Client: This site mixes oily side chains with a crowd of glutamates, so a binder has to cover grease and answer negative charge at once. The target is a bacterial DUF4375 domain-containing protein; the binder is a nanobody. Every structure and binding outcome we discuss is calculated, not measured.
Target sequence: MITESTIERVLARLESGRDDFAVEIQDFAEAQPFLMSYLTNEETEAFTEEEREFLLFGALVIYQSVTDQLVEPGVADVAQISAAEEANYVILQGTKGNFRDRLTPFFEQSPQEDLLAFVEDMLVADEEDAITKEGREPLFVTLKTVVDVLT
Starting nanobody, the first current lead: EVQLVESGGGLVRAGGSLRLSCAASLRIQNLPGVTMGWFRQDPGKEREFVAAILLFLSTTSYPDSVKGRFTISKDNARNAVYLQMNNLKPEDTAVYYCAVSYKSSRDPADYKYWGQGTQVTVSS

Co-folded model of the target and the binder:
Amino acid sequence: MITESTIERVLARLESGRDDFAVEIQDFAEAQPFLMSYLTNEETEAFTEEEREFLLFGALVIYQSVTDQLVEPGVADVAQISAAEEANYVILQGTKGNFRDRLTPFFEQSPQEDLLAFVEDMLVADEEDAITKEGREPLFVTLKTVVDVLT
Amino acid sequence: EVQLVESGGGLVRAGGSLRLSCAASLRIQNLPGVTMGWFRQDPGKEREFVAAILLFLSTTSYPDSVKGRFTISKDNARNAVYLQMNNLKPEDTAVYYCAVSYKSSRDPADYKYWGQGTQVTVSS
Repeated sequence: MITESTIERVLARLESGRDDFAVEIQDFAEAQPFLMSYLTNEETEAFTEEEREFLLFGALVIYQSVTDQLVEPGVADVAQISAAEEANYVILQGTKGNFRDRLTPFFEQSPQEDLLAFVEDMLVADEEDAITKEGREPLFVTLKTVVDVLT
Repeated sequence: EVQLVESGGGLVRAGGSLRLSCAASLRIQNLPGVTMGWFRQDPGKEREFVAAILLFLSTTSYPDSVKGRFTISKDNARNAVYLQMNNLKPEDTAVYYCAVSYKSSRDPADYKYWGQGTQVTVSS
């Protein structure tokens, strides 16, 4: 289980001294090429430009938290990614209410509570309204899929 | 607090080129949504969107009036953003402002920090 302290350490490292994330993004893409393809495919074109940026940033934090606290995960293949995404949409389809209400089953069914809290906070605490209300649920499912295949 | 200082403006003949620079006093982290933009303003009019760059992935945006002639870019080492303006026309005459927003936008109301502006004058 990835801890809050690990996530905070990764966030502090990413935010404290870098002018760009080119090295970190390249390292992630080399380690997880099918996940990178999943995050940048034609289906993500429905997201706004900044939603795609939050998606890549969230995935980078998840990946680095796993490698910081655990061992390097194996390469997630297309079948694993597709199966995880399908399972997450089945959960979402069974939910009702506002965005936070719809996340409850994800938290109940996953051991990765702190990673899911990070994703939720990123999508909800957007004071600048950079993330659309329509994008919140698909962005959550996409990042939950990243959590599933890397942990 | 971010302070922005534009430079590189001046007088140029139509068809010429200028490169504007925007230096930030504090490092602007290339986090998602963080946007630097260029706007211009004619006397008596509202500020007009000219160019933007989303800093995380360097995604750029331009209105049709300048597309193909103007290019926005960033220099992380110098903590600066540039506007390369080619094939300048008299209608490009304006005060050019650099600005920062924490979300992608072409609307000047969404930009939080502004420079003092630099004059660009294009003579016929």
Numbers run sequentially along each chain. What does the starting interface look like?

Consultant: In the model, binder CDR1 and CDR2 lie over target helix residues E49, E53, F54 and F57, with binder F56 also reaching target F21 and I25. In CDR3, binder Y102, K103 and K112 meet target E128, while S104 meets target E50.

Client: Take G33V+S104G: a side chain added to a CDR1 glycine, and one removed from a CDR3 serine. Does this mutant lose or gain affinity relative to the current lead?

Consultant: It is predicted to lose affinity, by a large margin, so the lead stays. Binder G33 and S104 each make a backbone H-bond, to target E53 and E50 respectively. With both edits, the model finds no dependable pose. Valine's added bulk may crowd the E53 contact, but the pair can't be separated.

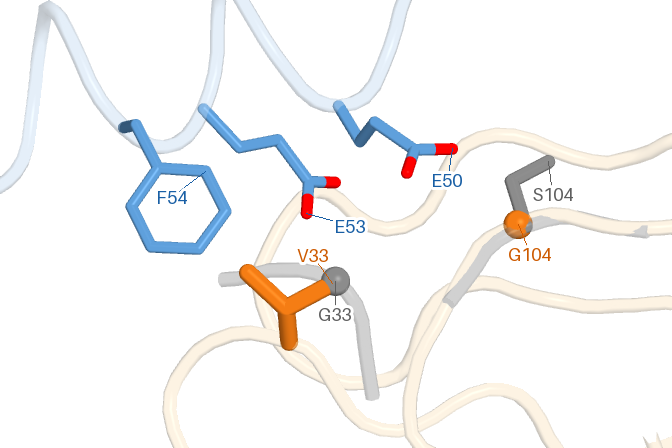
Close-up of G33V+S104G laid onto the earlier design's pose, with the old side chains gray, the new ones orange and target E50, E53 and F54 blue. Here and below, any dashes link polar atoms that lie close in one sampled model; the text follows the consensus of the predictions, so the two can differ.

Client: Verdict on R27H, which swaps a long, charged CDR1 side chain for a shorter, weakly basic one?

Consultant: Neutral, by prediction; the lead is unchanged. Binder R27 only grazes target S16 and G17, and H27 settles against nothing. Binder Q29 also loses its H-bond to the backbone of target E15. An arginine with so little contact probably leaves little to lose.

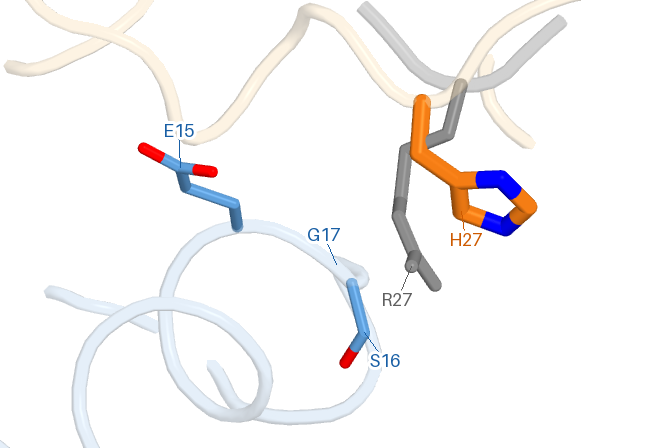
Close-up of R27H, the old binder laid onto the new pose, near target E15, S16 and G17.

Client: If we make L54M+Y102F, do we lose affinity? One edit gives CDR2 a more flexible oily chain; the other strips a hydroxyl from a CDR3 ring.

Consultant: No, a gain is predicted, and this mutant becomes the current lead. Binder L54 packs against target E49 and E53; M54 adds E50. F102 keeps the packing on target E128 that Y102 had. Binder S104 gains an H-bond to target E49, while Q29 loses its bond to the E15 backbone. Methionine's longer chain may help it span the glutamates, but neither edit can claim the gain.

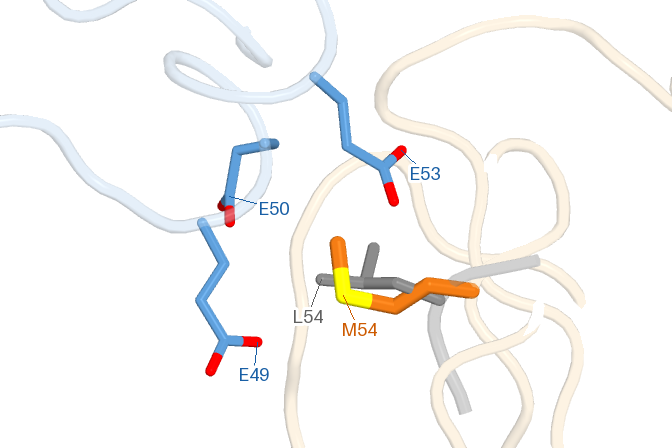
Close-up of L54M beside target E49, E50 and E53.

Client: Next, V34W+L57F, which puts larger aromatic rings at the end of CDR1 and in CDR2. Does it lose or gain affinity against the current lead?

Consultant: A large loss is predicted, and the lead stays. Binder V34 just brushes target E53, while L57 packs on target E53 and L56. The mutant has no reliable modelled pose, so the contacts can't say which ring does the harm.

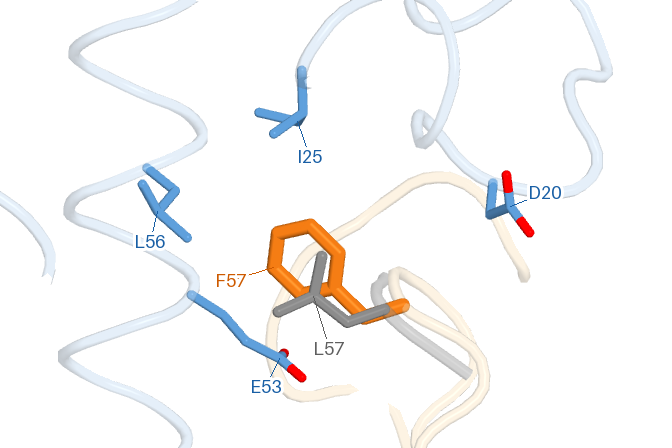
Close-up of L57F near target D20, I25, E53 and L56.

Client: Verdict on R27K, which keeps the positive charge in CDR1 but changes its shape?

Consultant: Neutral again, as predicted, and nothing is carried forward. Binder R27 lightly touches target E15 and S16; K27 lightly touches only S16. With the charge kept and the contact slight either way, a small effect is unsurprising.

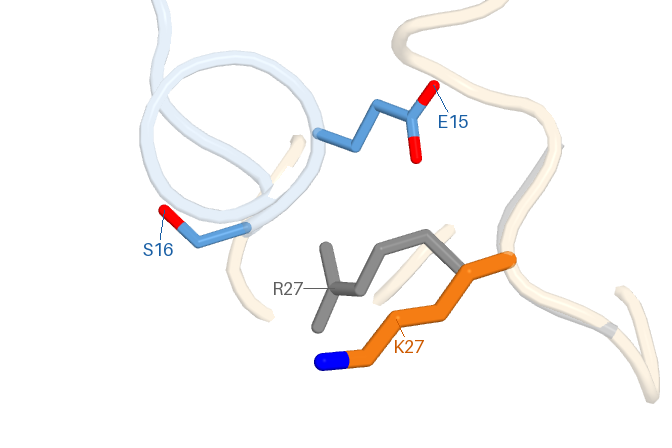
Close-up of R27K near target E15 and S16.

Client: If we make G33V+K103H, do we lose affinity? It combines valine at the CDR1 glycine with a shorter, less basic CDR3 side chain.

Consultant: Yes, predicted affinity falls a long way, and the lead stands. Binder G33 holds its backbone H-bond to target E53, while K103 makes only light contact with target E50. No trustworthy pose survives the two edits. Crowding by valine is again a plausible cause, though K103H is not ruled out.

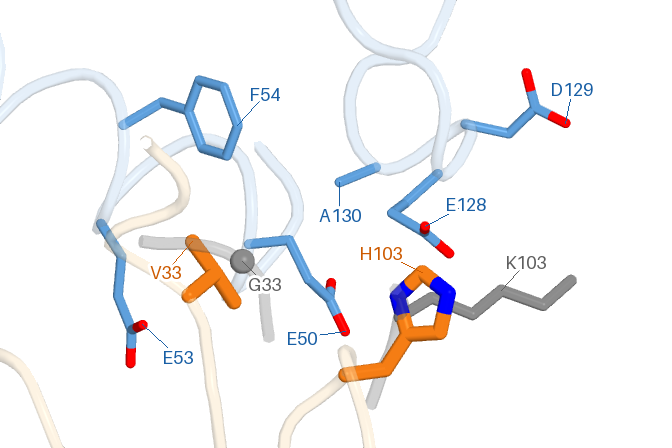
Close-up of G33V+K103H near target E50, E53, F54, E128, D129 and A130.

Client: P32M+G33K replaces a rigid proline and its glycine neighbor in CDR1 with two long side chains, one of them charged. Does this mutant lose or gain affinity?

Consultant: The prediction is a large loss, so the lead is kept. Binder P32 packs on target E53, F54 and F57, beside the G33 backbone bond to E53. Neither contact can be relied on in the mutant. Lysine's positive charge near E53 evidently doesn't compensate; added bulk at G33 may be the problem, but P32M could share the blame.

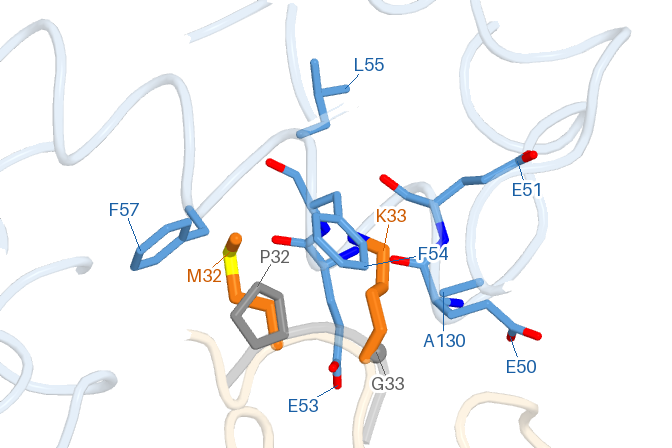
Close-up of P32M+G33K laid onto the earlier design's pose, near target E50, E51, E53, F54, L55, F57 and A130.

Client: Verdict on L57F+F102I, an aromatic ring gained in CDR2 and one lost in CDR3?

Consultant: Detrimental, by a wide predicted margin; the lead doesn't move. Binder L57 packs on target E53 and L56, and F102 on target E128. The mutant yields no credible pose, and nothing here tells the two edits apart.

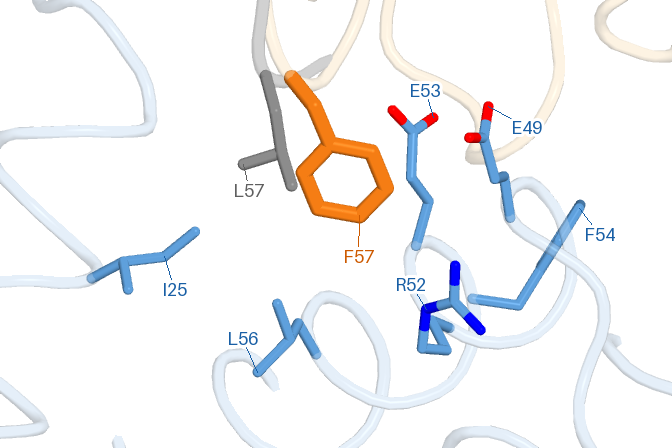
Close-up of L57F laid onto the earlier design's pose, near target I25, E49, R52, E53, F54 and L56.

Client: If we make P32F+S104R, do we lose affinity? CDR1 gets a ring in place of proline, and CDR3 gets a long positive chain in place of serine.

Consultant: Yes, a large loss is predicted, and the lead remains. Binder P32 packs on target E53, F54 and F57; S104 H-bonds to target E49 and, through its backbone, to E50. The model can't place the mutant confidently. Arginine's charge should suit glutamates in principle, so its size or the loss of proline may matter more here.

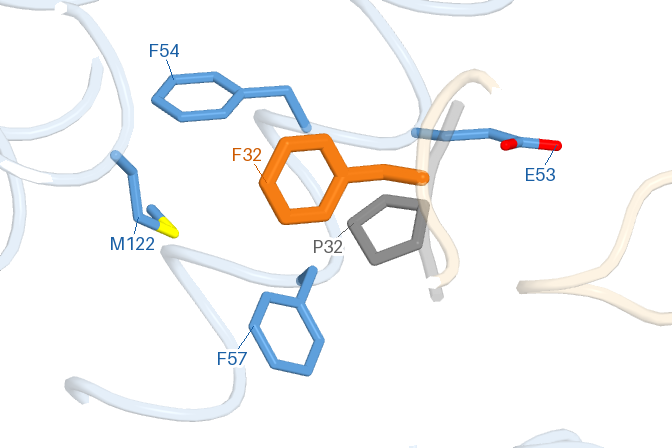
Close-up of P32F near target E53, F54, F57 and M122.

Client: L31R turns an oily CDR1 side chain into a positive one. Does this mutant lose or gain affinity relative to the current lead?

Consultant: It is predicted to gain affinity, and it becomes the current lead. Yet neither L31 nor R31 has a lasting contact with the target in these models. A positive charge may favor an acidic surface at longer range, but the contacts don't demonstrate that.

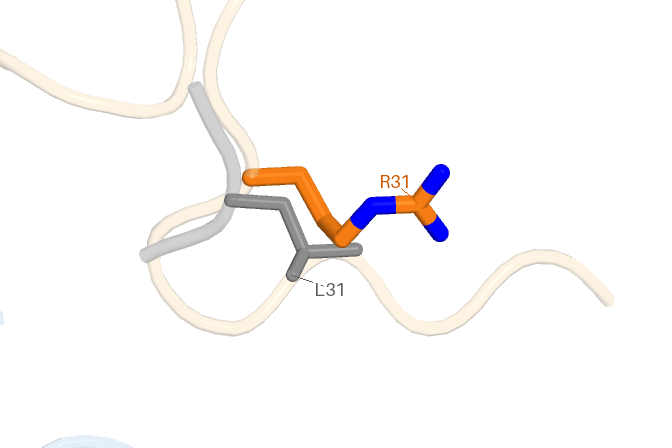
Close-up of L31R, with no target residue close enough to be drawn.

Client: Verdict on F56L, which trades a CDR2 ring for a smaller oily chain?

Consultant: Beneficial, by prediction, and carried forward. Binder F56 packs on target F21, E53, L56 and F57; binder L56 keeps all but target L56. Elsewhere, binder R27 gains packing on target S16 and an H-bond to its backbone, and N30 gains one to the backbone of target L14. The smaller side chain may let CDR1 settle closer.

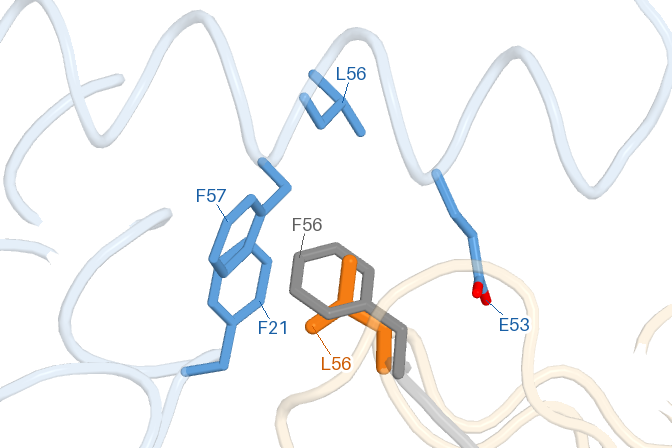
Close-up of F56L near target F21, E53, L56 and F57.

Client: If we make L56M, do we lose affinity? It replaces that new leucine with a longer, more flexible oily chain.

Consultant: Yes, affinity is predicted to fall, plainly but not drastically, so L56 stays. M56 packs on the same target residues, F21, E53 and F57. Binder S104 gains packing on target E50, while R27 loses its H-bond to the S16 backbone. These contacts don't clearly explain the drop.

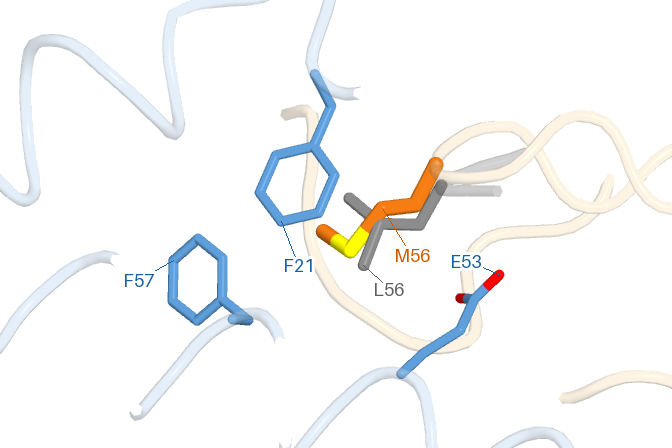
Close-up of L56M near target F21, E53 and F57.

Client: K103Y swaps a positive CDR3 chain for a ring with a hydroxyl. Does this mutant lose or gain affinity against the current lead?

Consultant: Neither, according to the prediction; the lead is unchanged. Binder K103 packs on target E50, and Y103 packs on both E50 and E128. Binder R27 loses its H-bond to the S16 backbone. The wider ring contact may offset the lost charge.

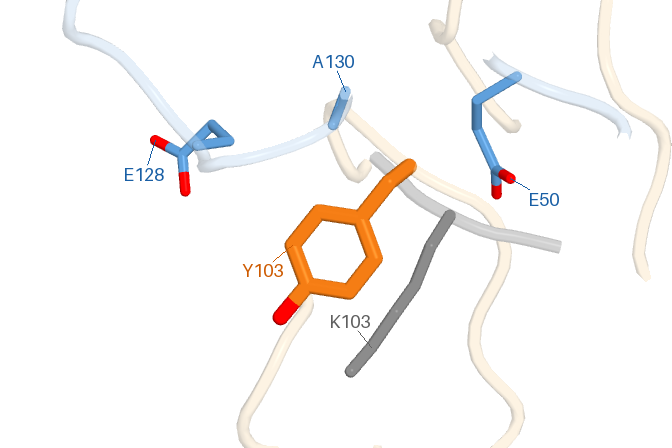
Close-up of K103Y near target E50, E128 and A130.

Client: Verdict on L56R, which places a long positive chain at the CDR2 leucine?

Consultant: Detrimental, with a large predicted loss, and not kept. Binder L56 packs on target F21, E53 and F57, and the R56 mutant has no dependable pose. Although E53 is acidic, a charged group probably sits poorly against the two phenylalanines.

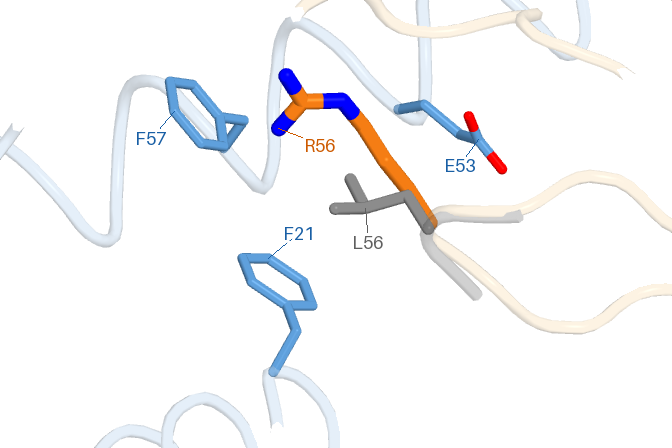
Close-up of L56R laid onto the earlier design's pose, near target F21, E53 and F57.

Client: If we make P32V+G33N, do we lose affinity? Both CDR1 neighbors change, to a branched oily chain and a small polar one.

Consultant: Yes, a large drop is predicted, and the lead holds. Binder P32's packing on target E53, F54 and F57 and the G33 backbone bond to E53 both lose a reliable pose. Even a modest polar side chain at 33 may be too much, though P32V clouds the reading.

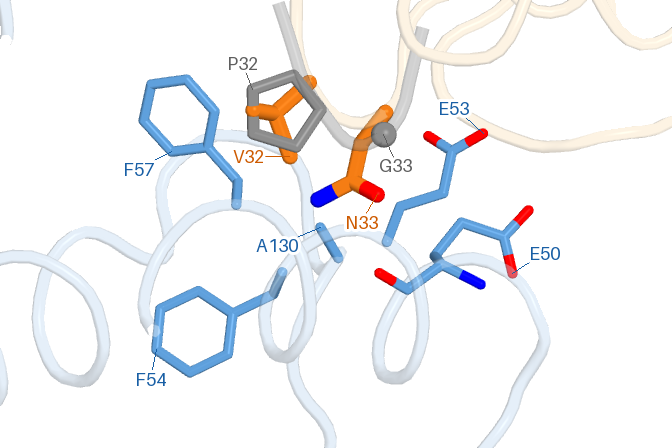
Close-up of P32V+G33N near target E50, E53, F54, F57 and A130.

Client: L57A cuts a CDR2 leucine back to a single methyl. Does it lose or gain affinity relative to the current lead?

Consultant: It is predicted to lose affinity heavily, so L57 stays. Binder L57 packs on target F21, E53 and L56 and makes a backbone H-bond to E53. A57 keeps only that bond, and binder R27 stops packing on target S16. Methyl is probably too small to cover the oily surface.

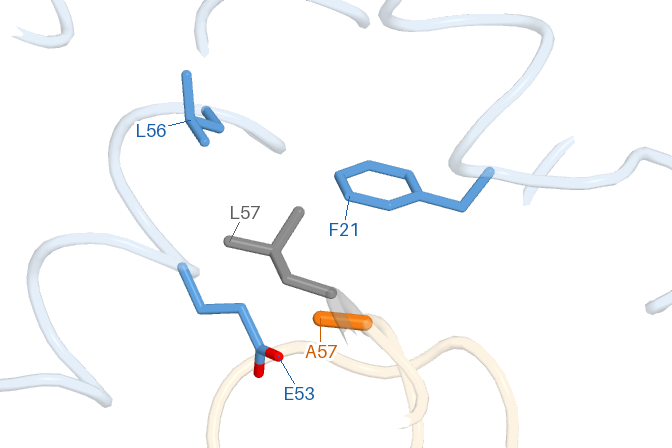
Close-up of L57A near target F21, E53 and L56.

Client: Verdict on M54R+L57F, a positive chain and an aromatic ring placed together in CDR2?

Consultant: Beneficial, by prediction, and it becomes the current lead. Binder M54 packs on target E49, E50 and E53; R54 forms salt bridges with all three. Binder L57 gives up its contacts with E53, while F57 packs on target F21, A22, I25 and L56. Binder R27 also shifts from S16 to a salt bridge with target E15. Opposite charges and oily contact both fit, but the credit is shared. L57F failed in earlier pairs, with other partners and with F56 alongside, so its value seems to depend on context.

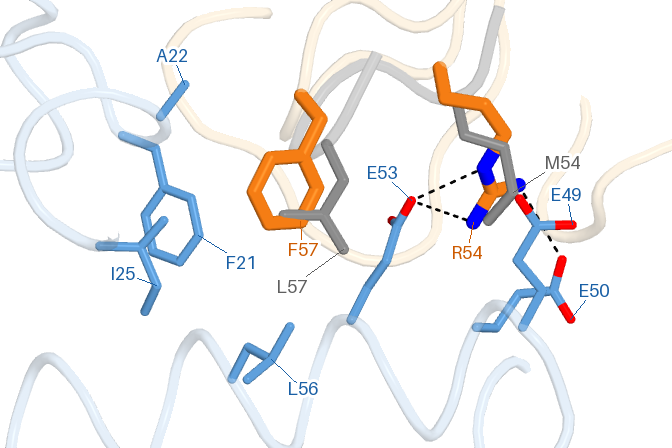
Close-up of M54R+L57F near target F21, A22, I25, E49, E50, E53 and L56.

Client: Which design stands as the overall best, and what does this target want from a binder?

Consultant: The M54R+L57F mutant does, carrying L31R, L54R, F56L, L57F and Y102F relative to the start. Its predicted affinity is far better than the starting design's.
Final design: EVQLVESGGGLVRAGGSLRLSCAASLRIQNRPGVTMGWFRQDPGKEREFVAAIRLLFSTTSYPDSVKGRFTISKDNARNAVYLQMNNLKPEDTAVYYCAVSFKSSRDPADYKYWGQGTQVTVSS

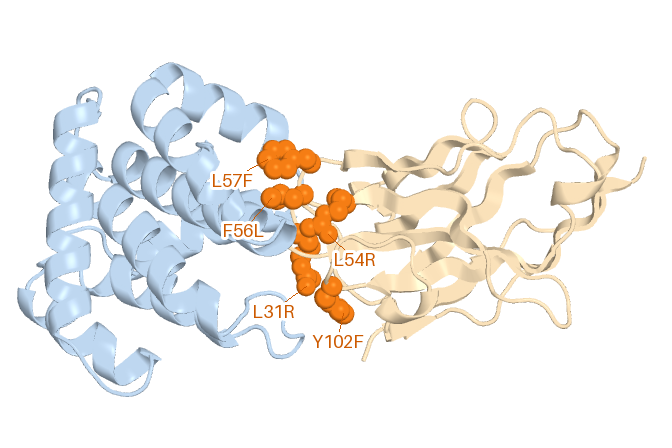
The whole final complex, target pale blue and binder pale orange, with side chains that differ from the start as orange spheres.

Client: And the lessons, position by position?

Consultant: In CDR2, the predictions favor a positive chain at 54 facing target E49, E50 and E53, leucine at 56, and a large oily side chain at 57 over target F21 and L56. Phenylalanine at 57 is favored only in the final combination. Avoid arginine or methionine at 56 and alanine at 57.

In CDR1, they favor keeping P32 against target F54 and F57, and G33 bonded to E53. Every mutant that changes either one does far worse, though always alongside another edit. R31 helps for reasons the contacts don't show. Position 27 tolerates histidine or lysine in an early lead, but arginine later pairs with target E15, so it is worth keeping.

In CDR3, F102 packs on target E128, S104 bonds to E49 and E50, and K112 supplies a positive charge to E128. Keeping S104 is the cautious choice, since its replacements were only tested in losing pairs. Position 103 accepts lysine or tyrosine. Overall, the predictions favor positive charge where it meets the glutamates and oily side chains where they meet the phenylalanines, not the reverse.